A tryptophan on a β-strand was the landmark of this site on the target, a DUF2188 domain-containing protein from Caulobacterales. The binder was a 117-residue nanobody, numbered here sequentially along its chain. All structures and binding effects below were computed, not measured.

Target sequence: MPTYRAYRLDADREFRSGVWIDARNDLDAVQRAEELCDPATPFVEVRKADRVIDEVDCEEVAEEKPSVSRSGSRGVA

Starting nanobody: QVQLVESGGGLVQAGDSLRLSCAASGRTDGIFDMGWFRQAPGKERERVASIEWGSGSTDYADSVKGRFTISRDNAKRTLYLQMNTLKPEDTAVYYCAAMDKYGRTYWGQGTQVTVSS

Backbone model:
């Protein structure tokens, strides 16, 4: 299974952290990188070797997966 | 500016254990992650295990979970891979790798692990 690198970027697009992720292909790698999104992480950059594959916009990911509060089972307003 | 040197490889039989070491030298203050990769002949290099340098958080490939353990000794700047219950499919050249805060990856020269049935 190919290995990709994923970098969490801050709002200034500086690398904050980096991890290796295993993925079947480029699309799978981007989907796995979306799981690295959190409230403190606006972007995730995905690379294979030295080539940038894509940049995940974590606000866009959050819009596609509306937040669900731990305190309730109600949907998003 | 980071140099990585692996050691501990060898020829063992299925079911045996082996411990790999990776000595890191040079500018290690900007490392995000370190890990072990392996490459069998005719196959792509694959990640075996990695450790986030700051937190110590570890991650393993499914094929080695429960059998391999990655660890580190910060005082010695050394990364380890304890490989238990070795199988013939674990046969490969094993590489130590590091990822820095500038997007660079560093690789060792590799150490051969051969597991005979």

At the start, target Trp20 was surrounded by binder Asp33, Phe37, Arg47, Ser50, Ala97 and Met99. Binder Phe32, in CDR1, lay against target Tyr7 and the stretch from Phe15 to Gly18, while CDR3 hydrogen-bonded to target Arg5. Each candidate was compared with the baseline, the best design up to that point.

The predicted bottom line on Ala97→Val was poorer binding. This CDR3 alanine had rested against target Trp20, and with valine the nanobody could not be placed reliably. No contacts were available to explain the loss.

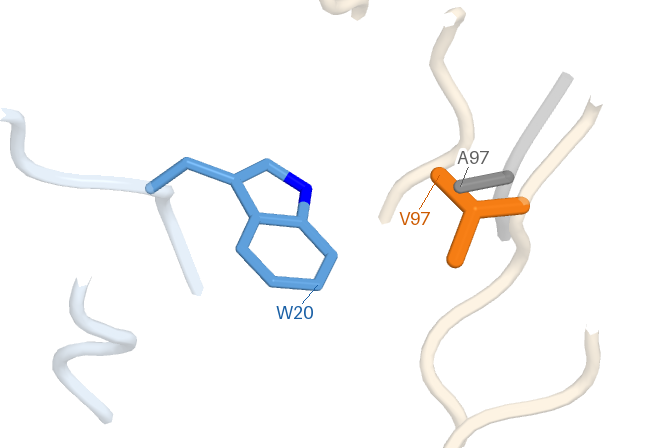
Ala97→Val beside target Trp20, with the old side chain in gray, the new one in orange and target residues in blue. In every panel, a dashed line is a polar contact in that particular model; the text counts only contacts that most of the models share.

Introducing Ser50→Arg + Ala97→Ser + Tyr102→Trp sharply lowered the predicted affinity. Binder Ser50 and Ala97 had both met target Trp20, while Tyr102 only grazed target Phe15. No dependable pose emerged. The tryptophan's surroundings may have been disturbed, but no single mutation could be blamed.

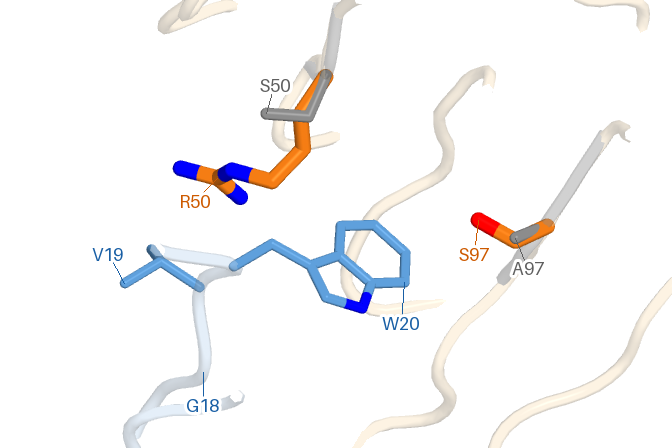
Ser50→Arg + Ala97→Ser, overlaid on the earlier pose, with target Gly18, Val19 and Trp20.

The Phe32→Ile + Ser50→Thr + Thr105→Pro candidate was predicted to engage the target far less strongly than the baseline did. It replaced the ring lying against target Tyr7 and Phe15, altered a neighbor of Trp20 and removed a hydroxyl bonded to Arg5. Any of these could have contributed, and the new binding geometry was uncertain.

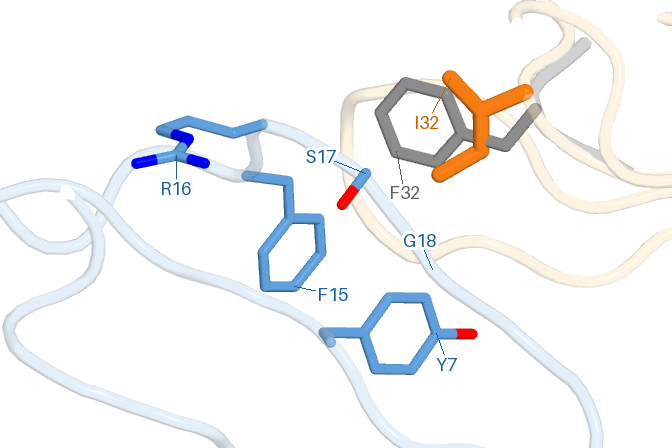
Phe32→Ile with target Tyr7 and Phe15 through Gly18.

Candidate Glu52→Pro behaved in the model as a severely compromised binder. The CDR2 glutamate had only brushed target Ser17, so lost contact hardly explained why no convincing complex formed. Proline restricts the backbone and may have distorted the loop.

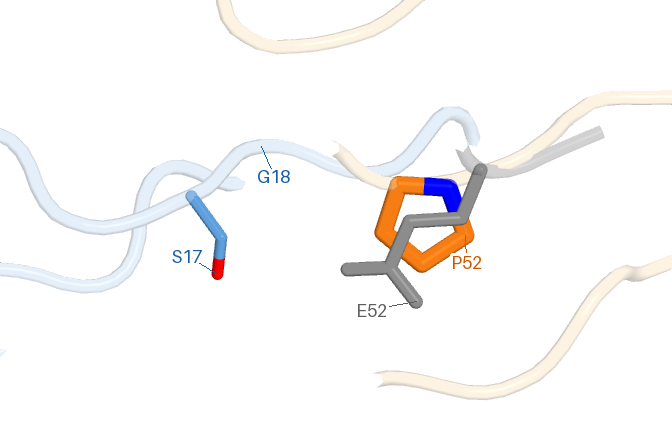
Glu52→Pro near target Ser17 and Gly18.

With Phe32→Ile alone, the predicted interaction suffered greatly. The phenylalanine had spanned target Tyr7 and Phe15 through Gly18, whereas the isoleucine candidate found no reliable pose. Hydrophobicity alone seemed insufficient here, perhaps because a shorter, branched side chain cannot cover the same surface as a flat ring.

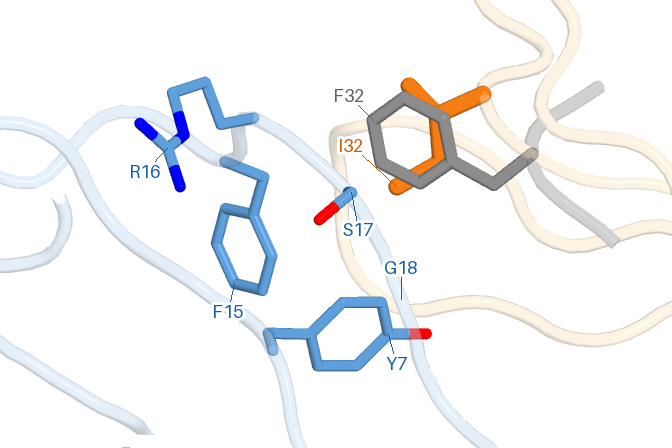
Phe32→Ile beside target Tyr7, Phe15, Arg16, Ser17 and Gly18.

For Arg104→Val, the computed verdict was poorer binding. The CDR3 arginine had made glancing contact with target Arg5 and Tyr7, and valine kept no consistent contact. So small a difference did not clearly account for the result. The starting design remained the baseline.

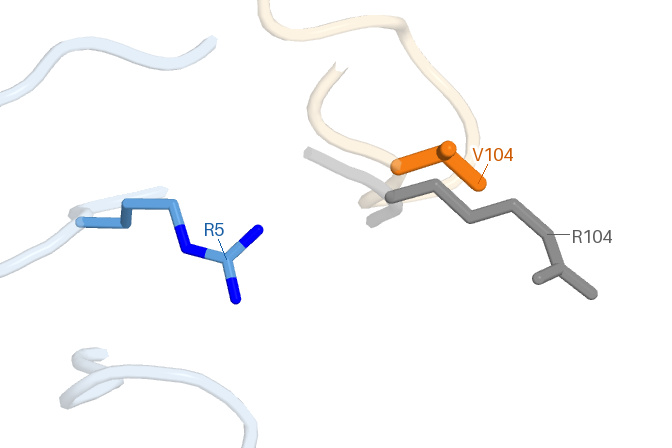
Arg104→Val near target Arg5.

Introducing Gly35→Leu + Ala97→Met + Thr105→Trp greatly reduced the expected affinity. Binder Gly35 had skimmed target Trp20, Ala97 had leaned on it, and Thr105 had hydrogen-bonded to target Arg5. All three replacements were much larger, so crowding was plausible, though there was no trustworthy pose to confirm it.

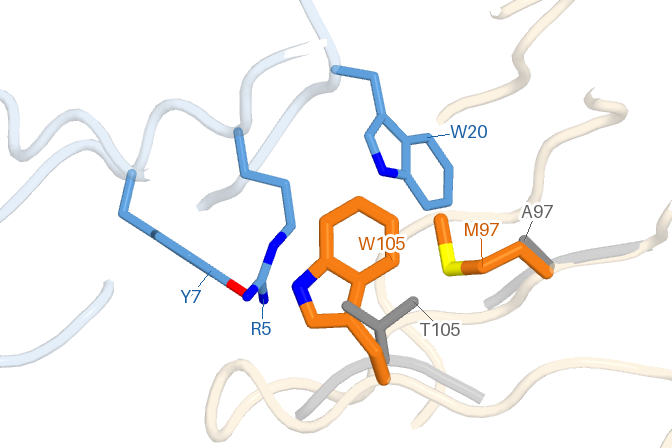
Ala97→Met + Thr105→Trp, overlaid on the earlier pose, with target Arg5, Tyr7 and Trp20.

The Asp33→Glu + Gly103→Val + Arg104→Asp candidate engaged the target far more strongly than the baseline in the prediction, and all three mutations were carried forward. Binder Val103 kept glycine's backbone hydrogen bond to target Arg5, lost the one to target Arg47, and added packing against that arginine, Tyr7 and Phe15. It plausibly filled space that glycine had left empty.

Binder Glu33 still met target Val19 and Trp20, adding a hydrogen bond to the Trp20 backbone and a salt bridge to target Arg74. That arginine also bonded to binder Ser50, but came close to the like charge of binder Arg47. Binder Asp104 remained peripheral, though its charge may have suited nearby target Arg5. The gain could not be assigned to one mutation.

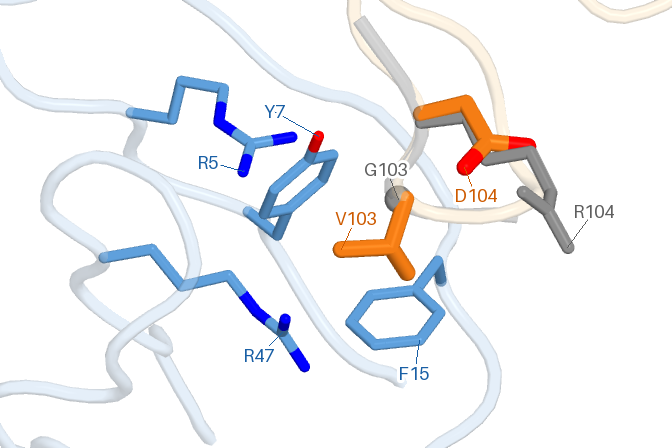
Gly103→Val + Arg104→Asp with target Arg5, Tyr7, Phe15 and Arg47.

Candidate Glu33→Ser was modelled as an improved binder and became the baseline. Serine stayed against target Trp20 and hydrogen-bonded to the backbone of Gly18 instead of Trp20. Its Val19 contact went, as did the interactions with target Arg74, including the like-charge approach to binder Arg47. The salt bridge was evidently dispensable. A short polar side chain may have fitted the strand better, or relief of repulsion may have helped.

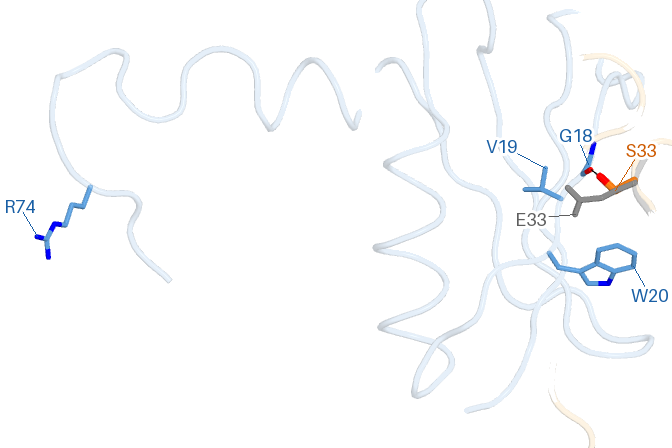
Glu33→Ser with target Gly18, Val19, Trp20 and Arg74.

With Ser33→Gly, the computed interaction suffered. Glycine lost the hydrogen bond to target Gly18 and scarcely reached Trp20. This suggested that serine contributed contacts of its own, beyond simply being small.

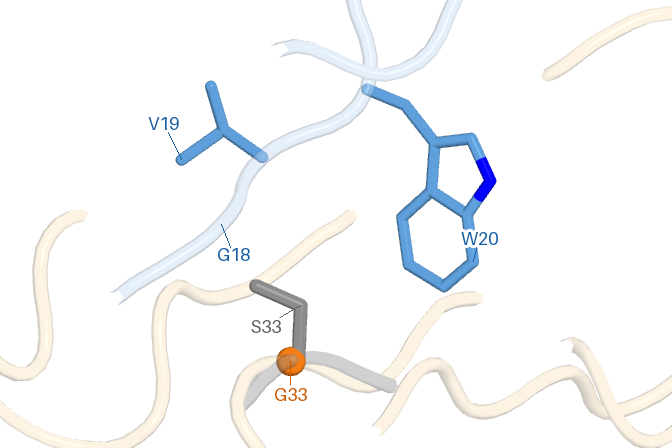
Ser33→Gly with target Gly18, Val19 and Trp20.

The bottom line on Gly35→Asp + Ser50→Arg + Val103→Met was much poorer predicted binding. Binder Met103 reproduced valine's contacts, but the arrangement around target Trp20 changed. Binder Asp35 and Thr105 now pressed against it, Ser33 no longer did, and Arg50 traded serine's packing there for a bond to its backbone and contact with target Val19. A carboxylate beside the indole may have been costly, although no candidate isolated it.

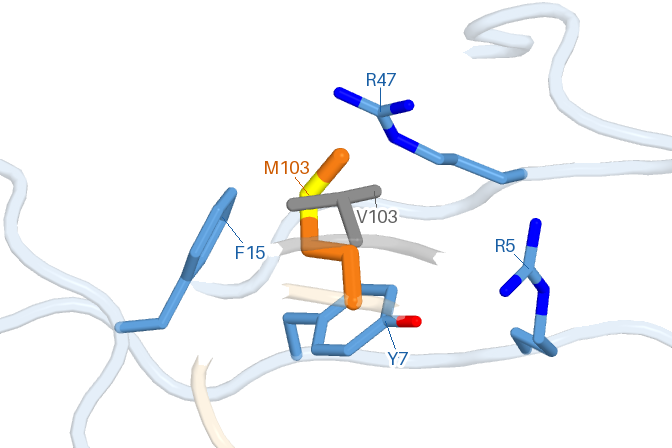
Val103→Met with target Arg5, Tyr7, Phe15 and Arg47.

Introducing Phe32→Met lowered the predicted affinity. Methionine reached the same target residues, Tyr7 and Phe15 through Gly18, so the contacts alone did not explain the drop. A flexible chain probably matched that surface less well than a rigid aromatic ring.

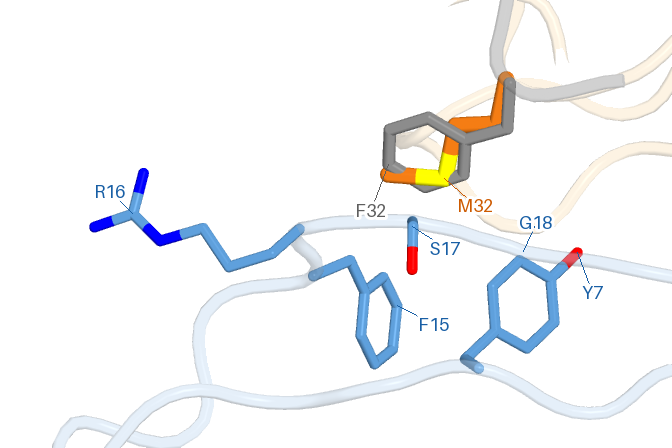
Phe32→Met with target Tyr7 and Phe15 through Gly18.

The Asp104→Asn candidate was expected to bind about as strongly as the baseline, which kept its aspartate. Both side chains only grazed target Arg5, and asparagine lost a faint contact with Tyr7. A negative charge therefore seemed unnecessary at this position.

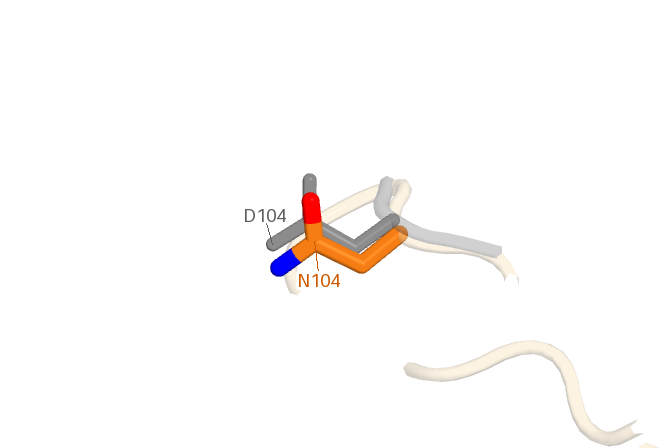
Asp104→Asn, with no target residue close enough to be drawn.

Candidate Ser33→Phe + Ser50→Asp + Val103→Asp behaved as a much weaker binder in the prediction. It removed the hydroxyl bonded to target Gly18 and put charges at positions that had met target Trp20, Tyr7 and Phe15. Added bulk and the cost of burying charge were both possible causes, but the pose was too uncertain to tell.

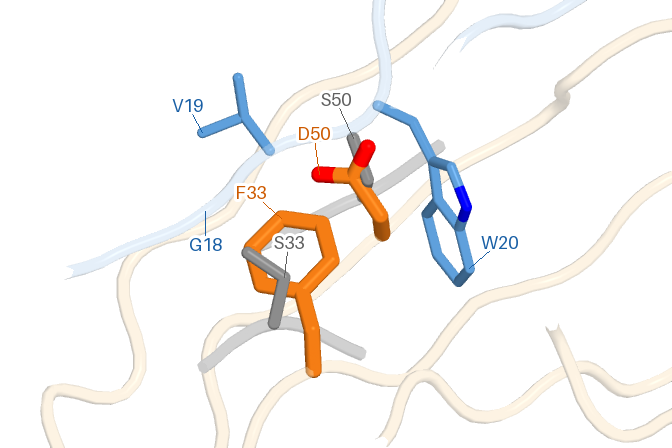
Ser33→Phe + Ser50→Asp with target Gly18, Val19 and Trp20.

With Val103→Thr, the modelled interaction was essentially unaffected. Threonine, similar in shape to valine, preserved the backbone bond to target Arg5 and the packing against target Tyr7, Phe15 and Arg47. Its extra hydrogen bond to that last residue brought no clear benefit, perhaps because the hydroxyl had to shed water. Valine stayed.

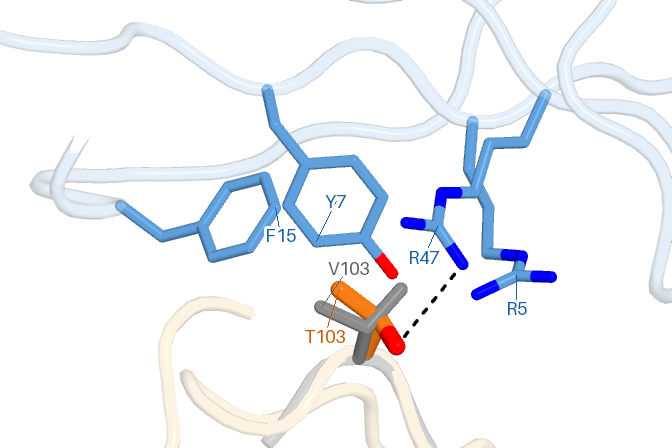
Val103→Thr with target Arg5, Tyr7, Phe15 and Arg47.

For Phe32→Ser, the prediction was far poorer binding. Serine touched target Phe15 and bonded to the Gly18 backbone, but gave up the ring's wider coverage. CDR3 contacts shifted too: binder Val103 lost its hold on target Arg5, Tyr7 and Phe15. New contacts from binder Lys101 to Phe15 and a salt bridge from binder Asp104 to Arg5 did not compensate. The ring may thus have helped to seat CDR3.

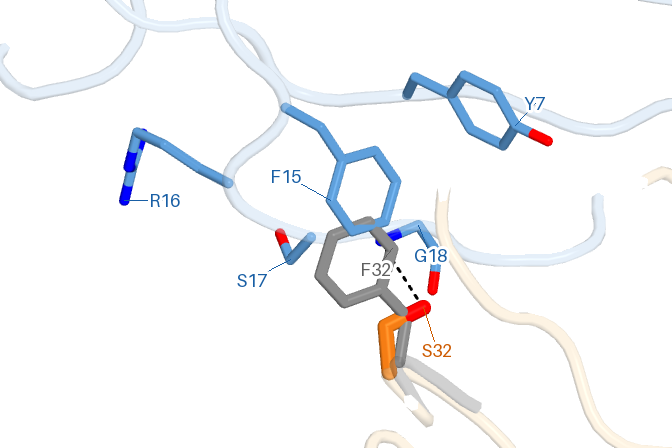
Phe32→Ser with target Tyr7 and Phe15 through Gly18.

Introducing Ala97→Val into the current baseline left predicted affinity about the same, and alanine was retained. Valine rested against target Trp20 as alanine had. Since the same mutation had hurt the starting design, its effect appeared to depend on the rest of the interface.

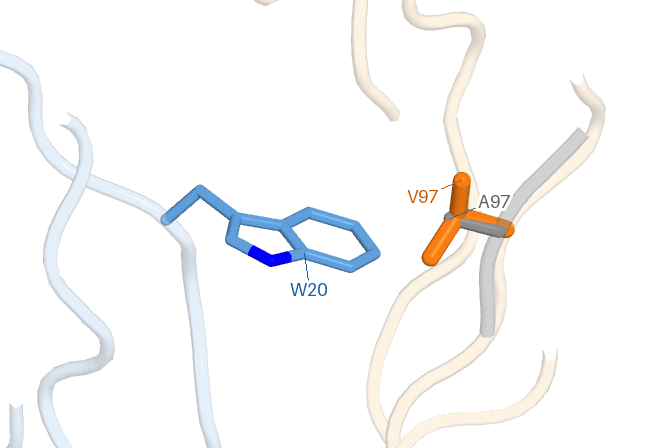
Ala97→Val beside target Trp20.

The best design overall carried Asp33→Ser + Gly103→Val + Arg104→Asp relative to the start. It was predicted to bind far better, with a confidently modelled interface.

Final nanobody: QVQLVESGGGLVQAGDSLRLSCAASGRTDGIFSMGWFRQAPGKERERVASIEWGSGSTDYADSVKGRFTISRDNAKRTLYLQMNTLKPEDTAVYYCAAMDKYVDTYWGQGTQVTVSS

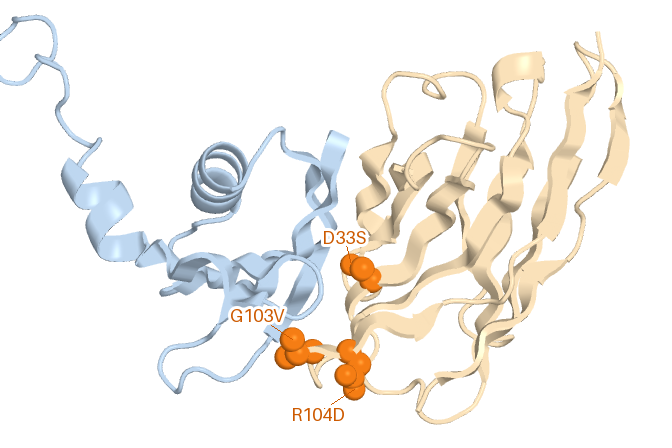
The final complex, with the target in pale blue, the binder in pale orange and side chains that differ from the start as orange spheres.

Taken together, the predictions favored a binder that covered two aromatic areas of the target. At Tyr7 and Phe15, they preferred phenylalanine at binder position 32 over methionine, and strongly over isoleucine or serine. Valine and threonine served about equally at 103, each with a backbone bond to target Arg5. Around target Trp20, they favored serine at binder position 33, bonded to the target's Gly18 backbone, with compact residues retained at 35, 50 and 97. Binder Phe37 and Met99 also lined the tryptophan, though neither was varied.

Polar contacts completed the favored interface: binder Thr105 with target Arg5, binder Arg47 with target Asp22, and binder Glu52 with target Arg8. Binder position 104 accepted aspartate or asparagine. The predictions argued against glycine at 33, proline at 52, valine at 104 and, on the evidence of combined mutations only, large or newly charged side chains crowded around target Trp20.